Mutations in a minibinder against Lin1701

The target is the Lin1701 protein, with this sequence: MKFSKGQRVKVVDTDSVKNDKQLDETAKNIIDKSKYKGIITKTVRGEGDKDLFFVSFYINDERITQGFRENEIEGVE

The starting binder is a 78-residue minibinder: SDEARRELERMAATLEYIRENYGSIPPSELLRLNRLIRRLLEQGAPIDEETRREMVQMFRAVMRQVARRLAEELRRQQ

Here is the predicted structure of the unmutated complex.
């Protein structure tokens, strides 16, 4: 897999998150406040380019986790 | 094909039904879980047991929230 558990990543296309009608507004707000940077907490193998990465975003006492495809995130640092 | 995939499919269908039919009630966590499950189902590969258990735990937590909100709504109508 391209990314591993514990790796820091960021969302490549921030507008795709802002415009995602299937994502709740609370999650969008937390992701935005974290500046679209999170940590991979789980990887799930899929077919082809369908690997799924659980990315956790943290701001203050709040945490949310959401699933991102390989092409929706990139490594930081 | 596998039982874990079918279980996730049933959970996603339940969450979608609640979203469509109880629009004033669904918590943010319901929408978030529905999106996550749908992305898992789209990946094509068999769902491993650890992932299944995690989704079941999240689903149970969401359903407890839904139940509490429905109970509160019923009391307000009295």
């Amino acid at each position: 897999m391209k990314f591993s558990k514990g790796q820091r990543v960021k969302v490549v296309d921030t507008d795709s998150v802002k415009n995602d009608k299937q994502l709740d507004e609370t999650a969008k707000n937390i992701i935005d406040k974290s500046k679209y940077k999170g940590i991979i907490t789980k990887t799930v193998r899929g077919e082809g380019d369908k690997d799924l990465f659980f990315v956790s975003f943290y701001i203050n006492d709040e945490r949310i986790t959401q699933g991102f495809r390989e092409n929706e995130i990139e490594g930081v640092e | 094909s596998d039982e874990a995939r079918r279980e996730l499919e049933r959970m996603a269908a339940t969450l979608e039904y609640i979203r469509e039919n109880y629009g004033s009630i669904p918590p943010s966590e319901l929408l978030r879980l529905n999106r996550l499950i749908r992305r898992l189902l789209e990946q094509g590969a068999p769902i491993d047991e650890e992932t299944r258990r995690e989704m079941v735990q999240m689903f149970r937590a969401v359903m407890r929230q839904v139940a509490r909100r429905l109970a509160e709504e019923l009391r307000r109508q009295q």

All structures and binding outcomes described here are computed predictions, and none comes from an experiment.

The first mutant carries L31R, replacing a leucine in the binder's second helix that rests against the target's Asp24. Its predicted binding is on par with that of the starting design, which remains the parent sequence. Arg31 still meets Asp24 and adds a hydrogen bond to the target's Lys21 backbone, while binder Ser28 loses its bond to target Thr26. The gain and loss may offset each other.

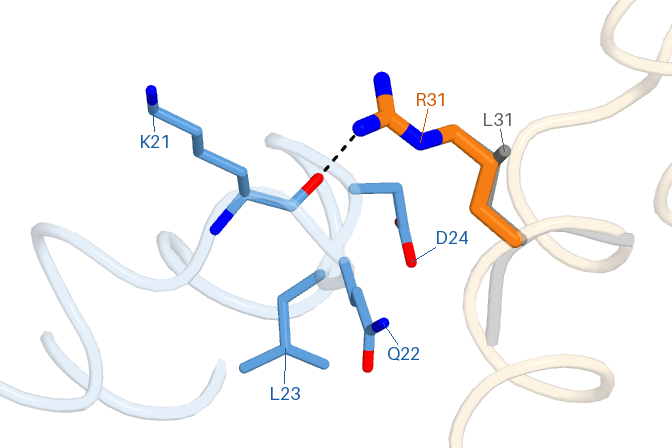
L31R near target Lys21, Gln22, Leu23 and Asp24, with the old side chain gray, the new one orange and target residues blue. Each close-up shows one of several predicted models, with close polar atoms joined by dashes; the text follows the consensus of the predictions, so the two can differ.

R32M and R35D together replace two arginines of the second helix. Arg32 forms a salt bridge with target Asp24 and contacts Ile64 and Gln66; Arg35 pairs with target Asp20, lies along Gln22 and Leu23, and hydrogen bonds to Gln66 and the Gly67 backbone. In silico, affinity declines sharply relative to the parent sequence. The mutant cannot be placed reliably on the target. Removing positive charge and adding an acid near the target's aspartates is a plausible cause, though the mutations' effects cannot be separated.

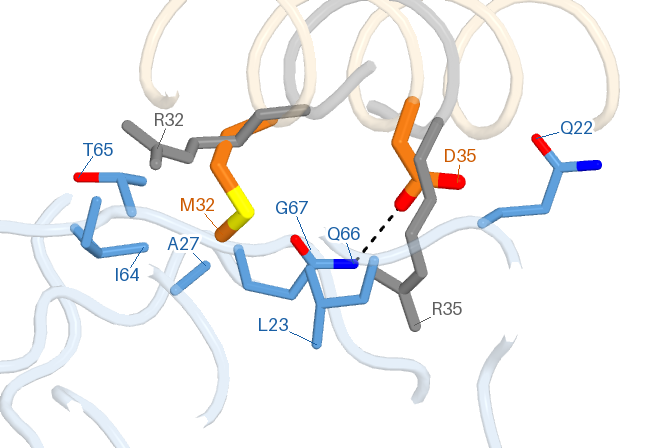
R32M and R35D, with target Gln22, Leu23, Ile64, Gln66 and Gly67.

Q43T changes a glutamine late in the second helix that touches target Gly46 and Lys50 and hydrogen bonds to the backbones of Arg45 and Glu47. The change increases the binder's predicted affinity, and Q43T joins the parent sequence. Thr43 keeps the backbone bond to Glu47 and now meets target Leu52, while binder Leu36 gains contact with target Gln66. Some contacts disappear, including binder Arg39's backbone bond to target Arg69. The short, branched threonine may fit against Leu52 better than a long, flexible glutamine does.

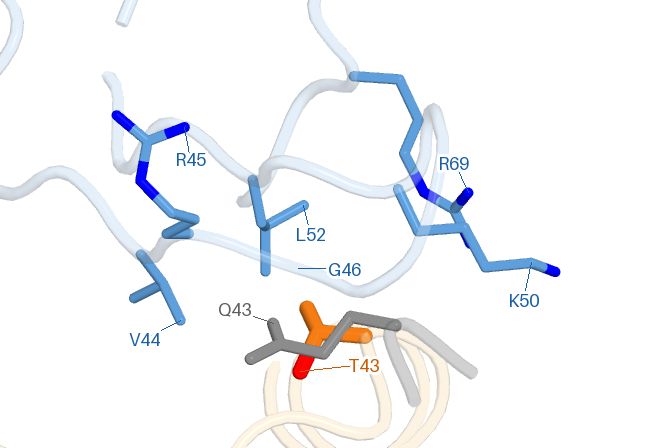
Q43T, with target Arg45, Gly46, Lys50 and Leu52.

The next mutant combines L36Y and T43K. Leu36, midway along the second helix, touches target Phe54 and Gln66, and Thr43 contacts target Glu47 and Leu52. Following these mutations, the target is expected to be bound far worse than by the parent sequence. No dependable arrangement of the complex emerges. Both replacements are larger and could crowd the interface, but either might be responsible.

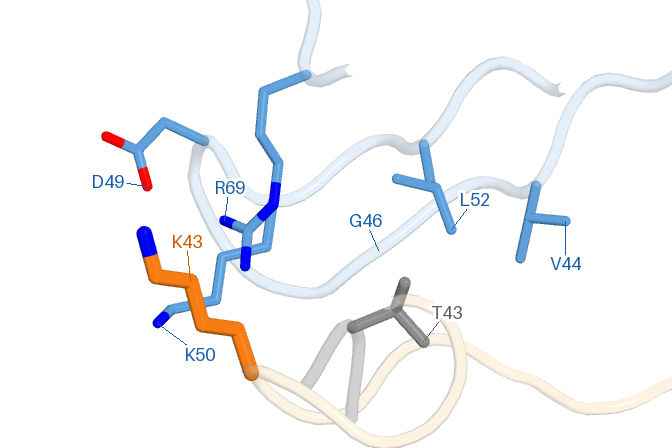
T43K, with the mutant laid onto the parent sequence's pose, near target Val44, Lys50, Leu52 and Arg69.

R39F and E54S each remove a charge. Arg39, in the second helix, lies on target Leu52, bonds to the Gly67 backbone and pairs with Glu72; Glu54, in the third, pairs with target Lys42. This mutant is predicted to bind much more loosely, and its position on the target is uncertain. Lost salt bridges or a poorly accommodated phenyl ring could contribute.

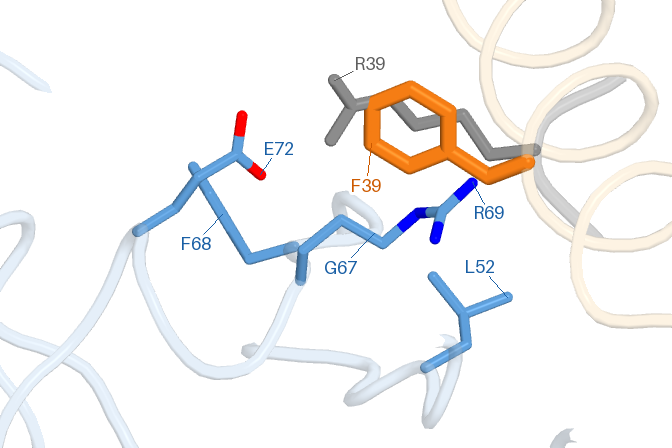
R39F, with target Leu52, Gly67, Phe68, Arg69 and Glu72.

R32E and R39N replace the binder arginines that pair with target Asp24 and Glu72, respectively. When they are introduced, the modelled complex is about as tight as before, and the parent sequence stays. Glu32 finds a new salt bridge with target Arg63 and a hydrogen bond to the Thr65 backbone, while Asn39 retains only the contact with target Leu52. Position 32 may tolerate charge reversal because both an acidic and a basic partner lie within reach.

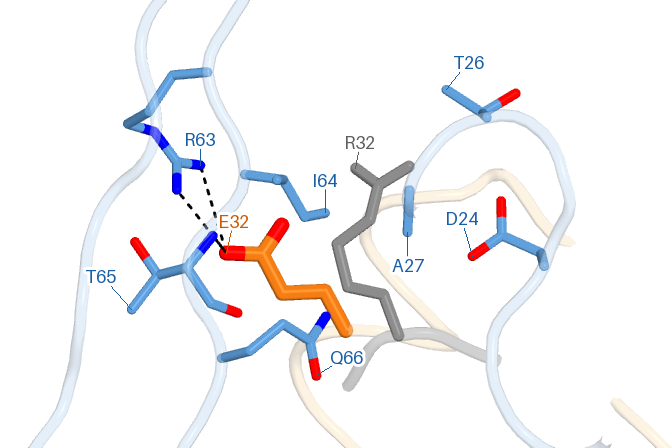
R32E, with target Asp24, Arg63, Ile64 and Thr65.

S28P and M55Q alter different helices. Ser28, early in the second, touches target Asp24 and hydrogen bonds to Thr26, while Met55, in the third, rests on target Phe54. The mutant's computed binding is stronger than that of the parent sequence, and both mutations are carried forward alongside Q43T. Pro28 stays against Asp24 without the Thr26 bond, Gln55 only grazes Phe54, and binder Arg32 leaves target Ile64. These contacts do not explain the gain. Proline may steady the start of the helix, but neither mutation is tested alone.

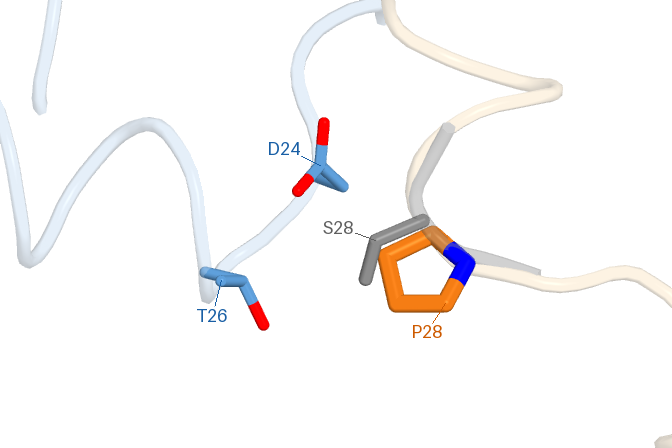
S28P, with target Asp24 and Thr26.

R35T and Q55W replace the arginine that links target Asp20, Gln22, Leu23, Gln66 and Gly67, and the glutamine at the edge of target Phe54. In silico, affinity falls far below that of the parent sequence. Trp55 does settle on Phe54, but Thr35 hardly reaches Gln22 and Gln66, and binder Leu31 loses its contacts with target Gln22, Leu23 and Asp24. Losing the arginine's polar network seems the likelier cause, although the bulky tryptophan may contribute.

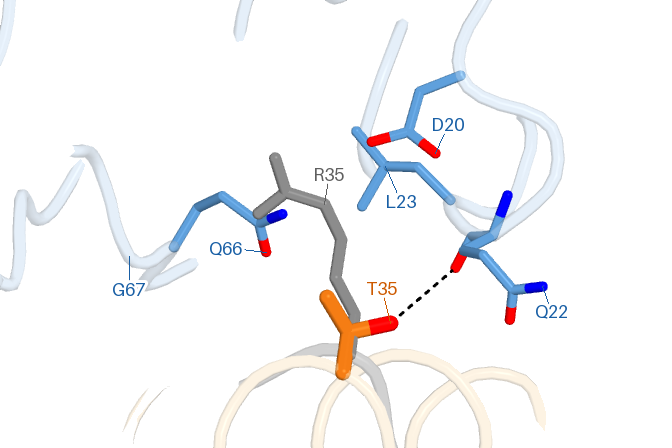
R35T, with target Asp20, Gln22, Leu23, Gln66 and Gly67.

A45G removes the methyl group from a binder loop residue that only brushes target Val44, Arg45 and Gly46. The change leaves predicted affinity essentially unaltered and is not kept. Gly45 makes similarly faint contact with target Arg45 and Glu47, suggesting that the methyl contributes little.

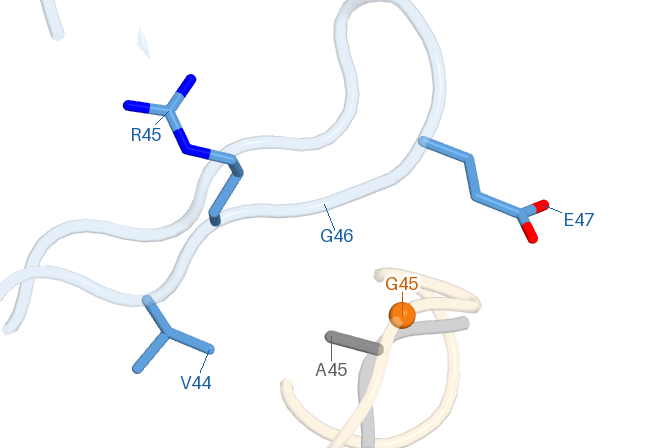
A45G, with target Val44, Arg45, Gly46 and Glu47.

L40F enlarges a second-helix leucine that sits against target Leu52 and Phe54. Following this mutation, the target is expected to be bound about as well as by the parent sequence, which is retained. Phe40 keeps Phe54 and trades Leu52 for target Val44. This hydrophobic patch on the target's strands apparently accepts either nonpolar side chain.

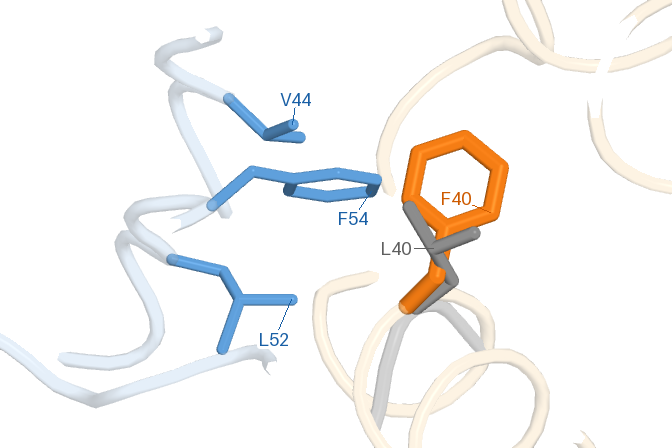
L40F, with target Val44, Leu52 and Phe54.

L31F puts a ring where the binder's leucine lies along target Gln22, Leu23 and Asp24. The mutant is predicted to bind much like the parent sequence, so Leu31 stays. Phe31 rests only on Asp24, which suggests that the leucine's broader contact with this loop is dispensable.

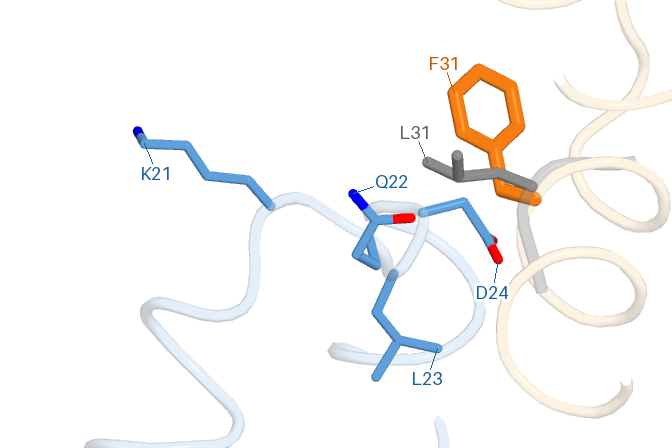
L31F, with target Lys21, Gln22, Leu23 and Asp24.

R35S and T43P change the arginine spanning target Asp20 and Gln66, and the threonine that touches target Leu52 and bonds backbone to backbone with Glu47. With both introduced, the computed complex is far weaker. No reliable binding geometry is found. Serine is probably too short to reproduce the arginine's network, and proline lacks a backbone amide hydrogen and can distort a helix, so either could do harm.

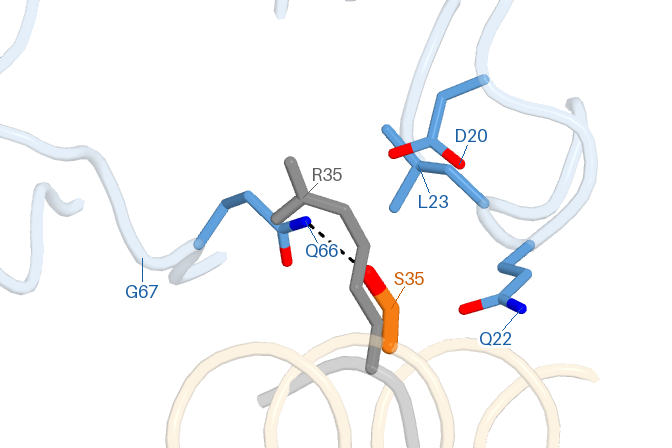
R35S, with target Asp20, Gln22, Leu23, Gln66 and Gly67.

L31Y and R39A replace the leucine beside target Gln22, Leu23 and Asp24, and the arginine that reaches target Leu52, Gly67 and Glu72. In silico, affinity is on par with the parent sequence, and neither mutation is adopted. Tyr31 keeps Asp24, and Ala39 keeps only Leu52. The Glu72 salt bridge again appears optional, so the earlier drop with R39F and E54S more likely reflects the phenyl ring, the loss of binder Glu54, or both.

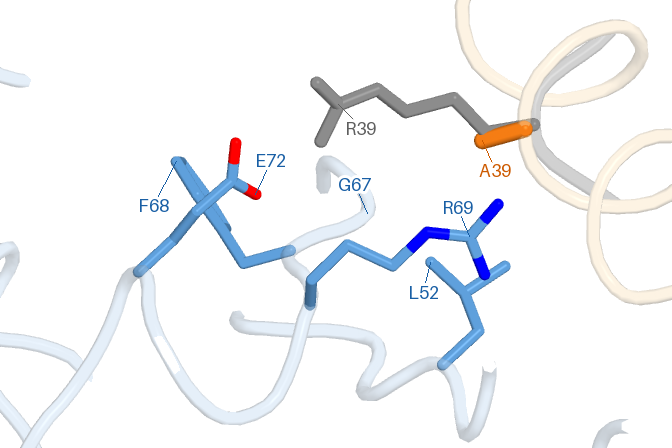
R39A, with target Leu52, Gly67 and Glu72.

L36H substitutes histidine for the binder leucine lying on target Phe54. This change greatly decreases predicted affinity. His36 still touches Phe54 and adds hydrogen bonds to target Gln66 and the Thr65 backbone, but binder Leu31 loses some contact and binder Glu50 loses its salt bridge with target Lys42. The new bonds probably do not repay the cost of fitting a polar ring into a site suited to leucine.

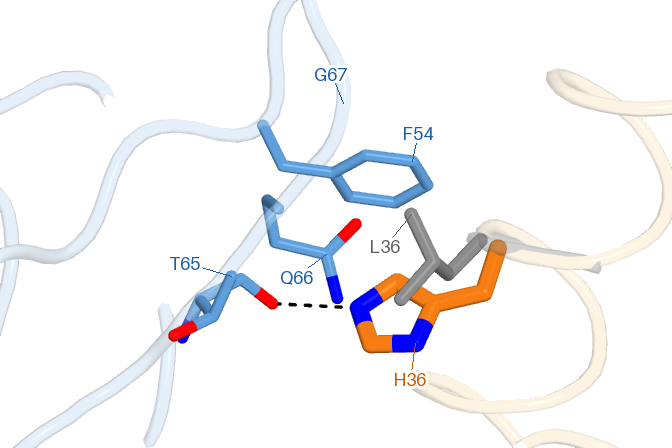
L36H, with target Phe54, Thr65, Gln66 and Gly67.

P28N and L36W replace the proline against target Asp24 and the leucine against target Phe54. After these mutations, the target is expected to be bound worse than by the parent sequence. Asn28 hydrogen bonds to Asp24 and Trp36 covers target Phe54 and Thr65, while binder Leu31 slips off target Gln22 and Leu23 and binder Glu42 parts from target Arg69. Tryptophan may preserve hydrophobic contact while displacing the helix, though losing the proline could also matter.

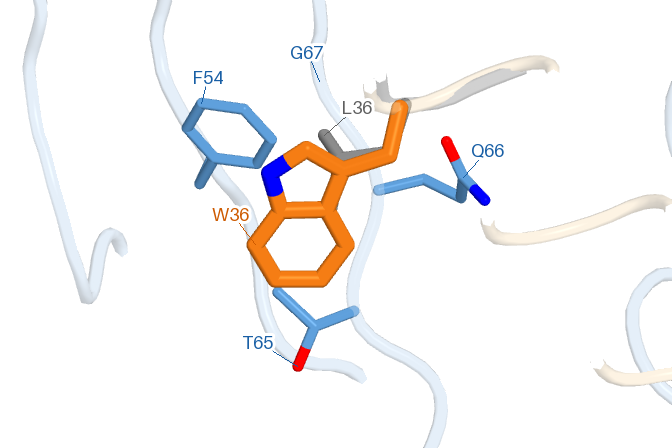
L36W, with target Phe54, Thr65, Gln66 and Gly67.

R39H changes only the binder arginine that contacts target Leu52, Gly67 and Glu72. The mutant is predicted to bind about as tightly as the parent sequence, which keeps Arg39. His39 touches Leu52 without the hydrogen bond or salt bridge. As with asparagine and alanine, this implies that those polar contacts add little.

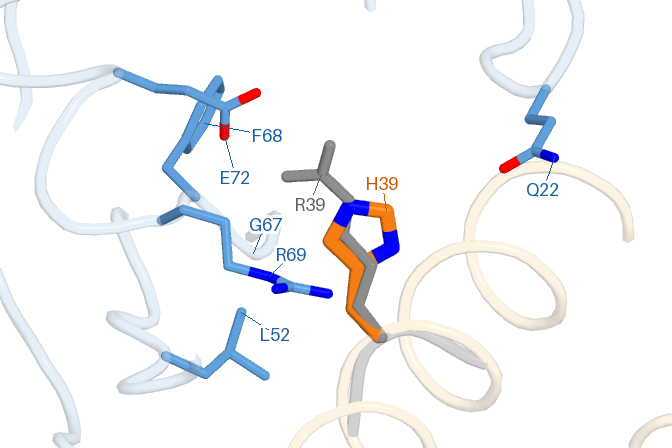
R39H, with target Leu52, Gly67, Arg69 and Glu72.

L36E places a glutamate where the binder's leucine meets target Phe54. When it is introduced, the modelled complex is much weaker. Glu36 still lies on Phe54, but binder Arg32 loses its backbone bond to target Gln66, and binder Arg35 no longer rests against that residue. Burying a charge beside a nonpolar ring is probably costly and may disturb the neighbouring contacts.

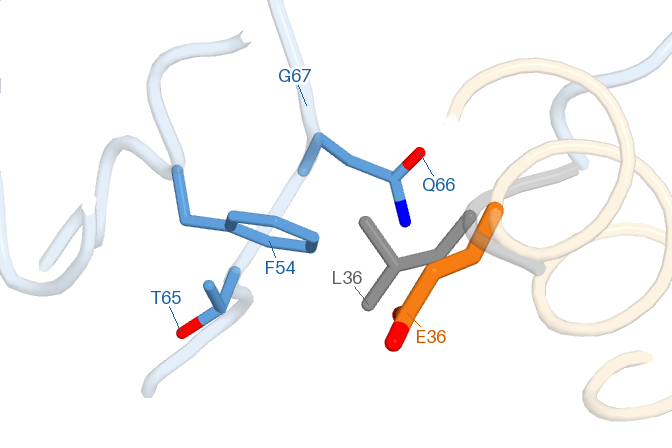
L36E, with target Phe54, Thr65, Gln66 and Gly67.

The best design overall carries S28P, Q43T and M55Q. It is predicted to bind far better than the starting design, with a confidently modelled interface, and has this sequence: SDEARRELERMAATLEYIRENYGSIPPPELLRLNRLIRRLLETGAPIDEETRREQVQMFRAVMRQVARRLAEELRRQQ

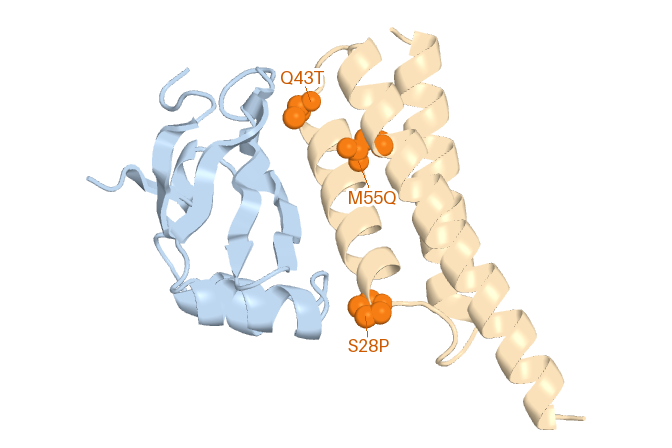
The final complex, with the target pale blue, the binder pale orange and the side chains of S28P, Q43T and M55Q as orange spheres.

The predictions favor a binder helix with leucine at position 36 against the target's Phe54, and arginine at 35 reaching the target's Asp20, Gln66 and Gly67. They argue against polar or charged residues at 36, and probably large aromatics too. Every mutant lacking Arg35 fares far worse, though each carries a second mutation. Threonine is favored at 43, beside target Leu52 with its backbone bonded to Glu47, whereas lysine and proline there appear only in unfavorable pairs. Pro28 and Gln55 are favored together.

Binder position 40 accepts leucine or phenylalanine on the target's hydrophobic patch, and position 32 seems suited to a charged side chain that can reach target Asp24 or Arg63. The binder's Glu50 and Glu54, facing target Lys42, look worth keeping on indirect evidence. Binder positions 31, 39 and 45 tolerate change without predicted gain, although phenylalanine at 39 remains suspect.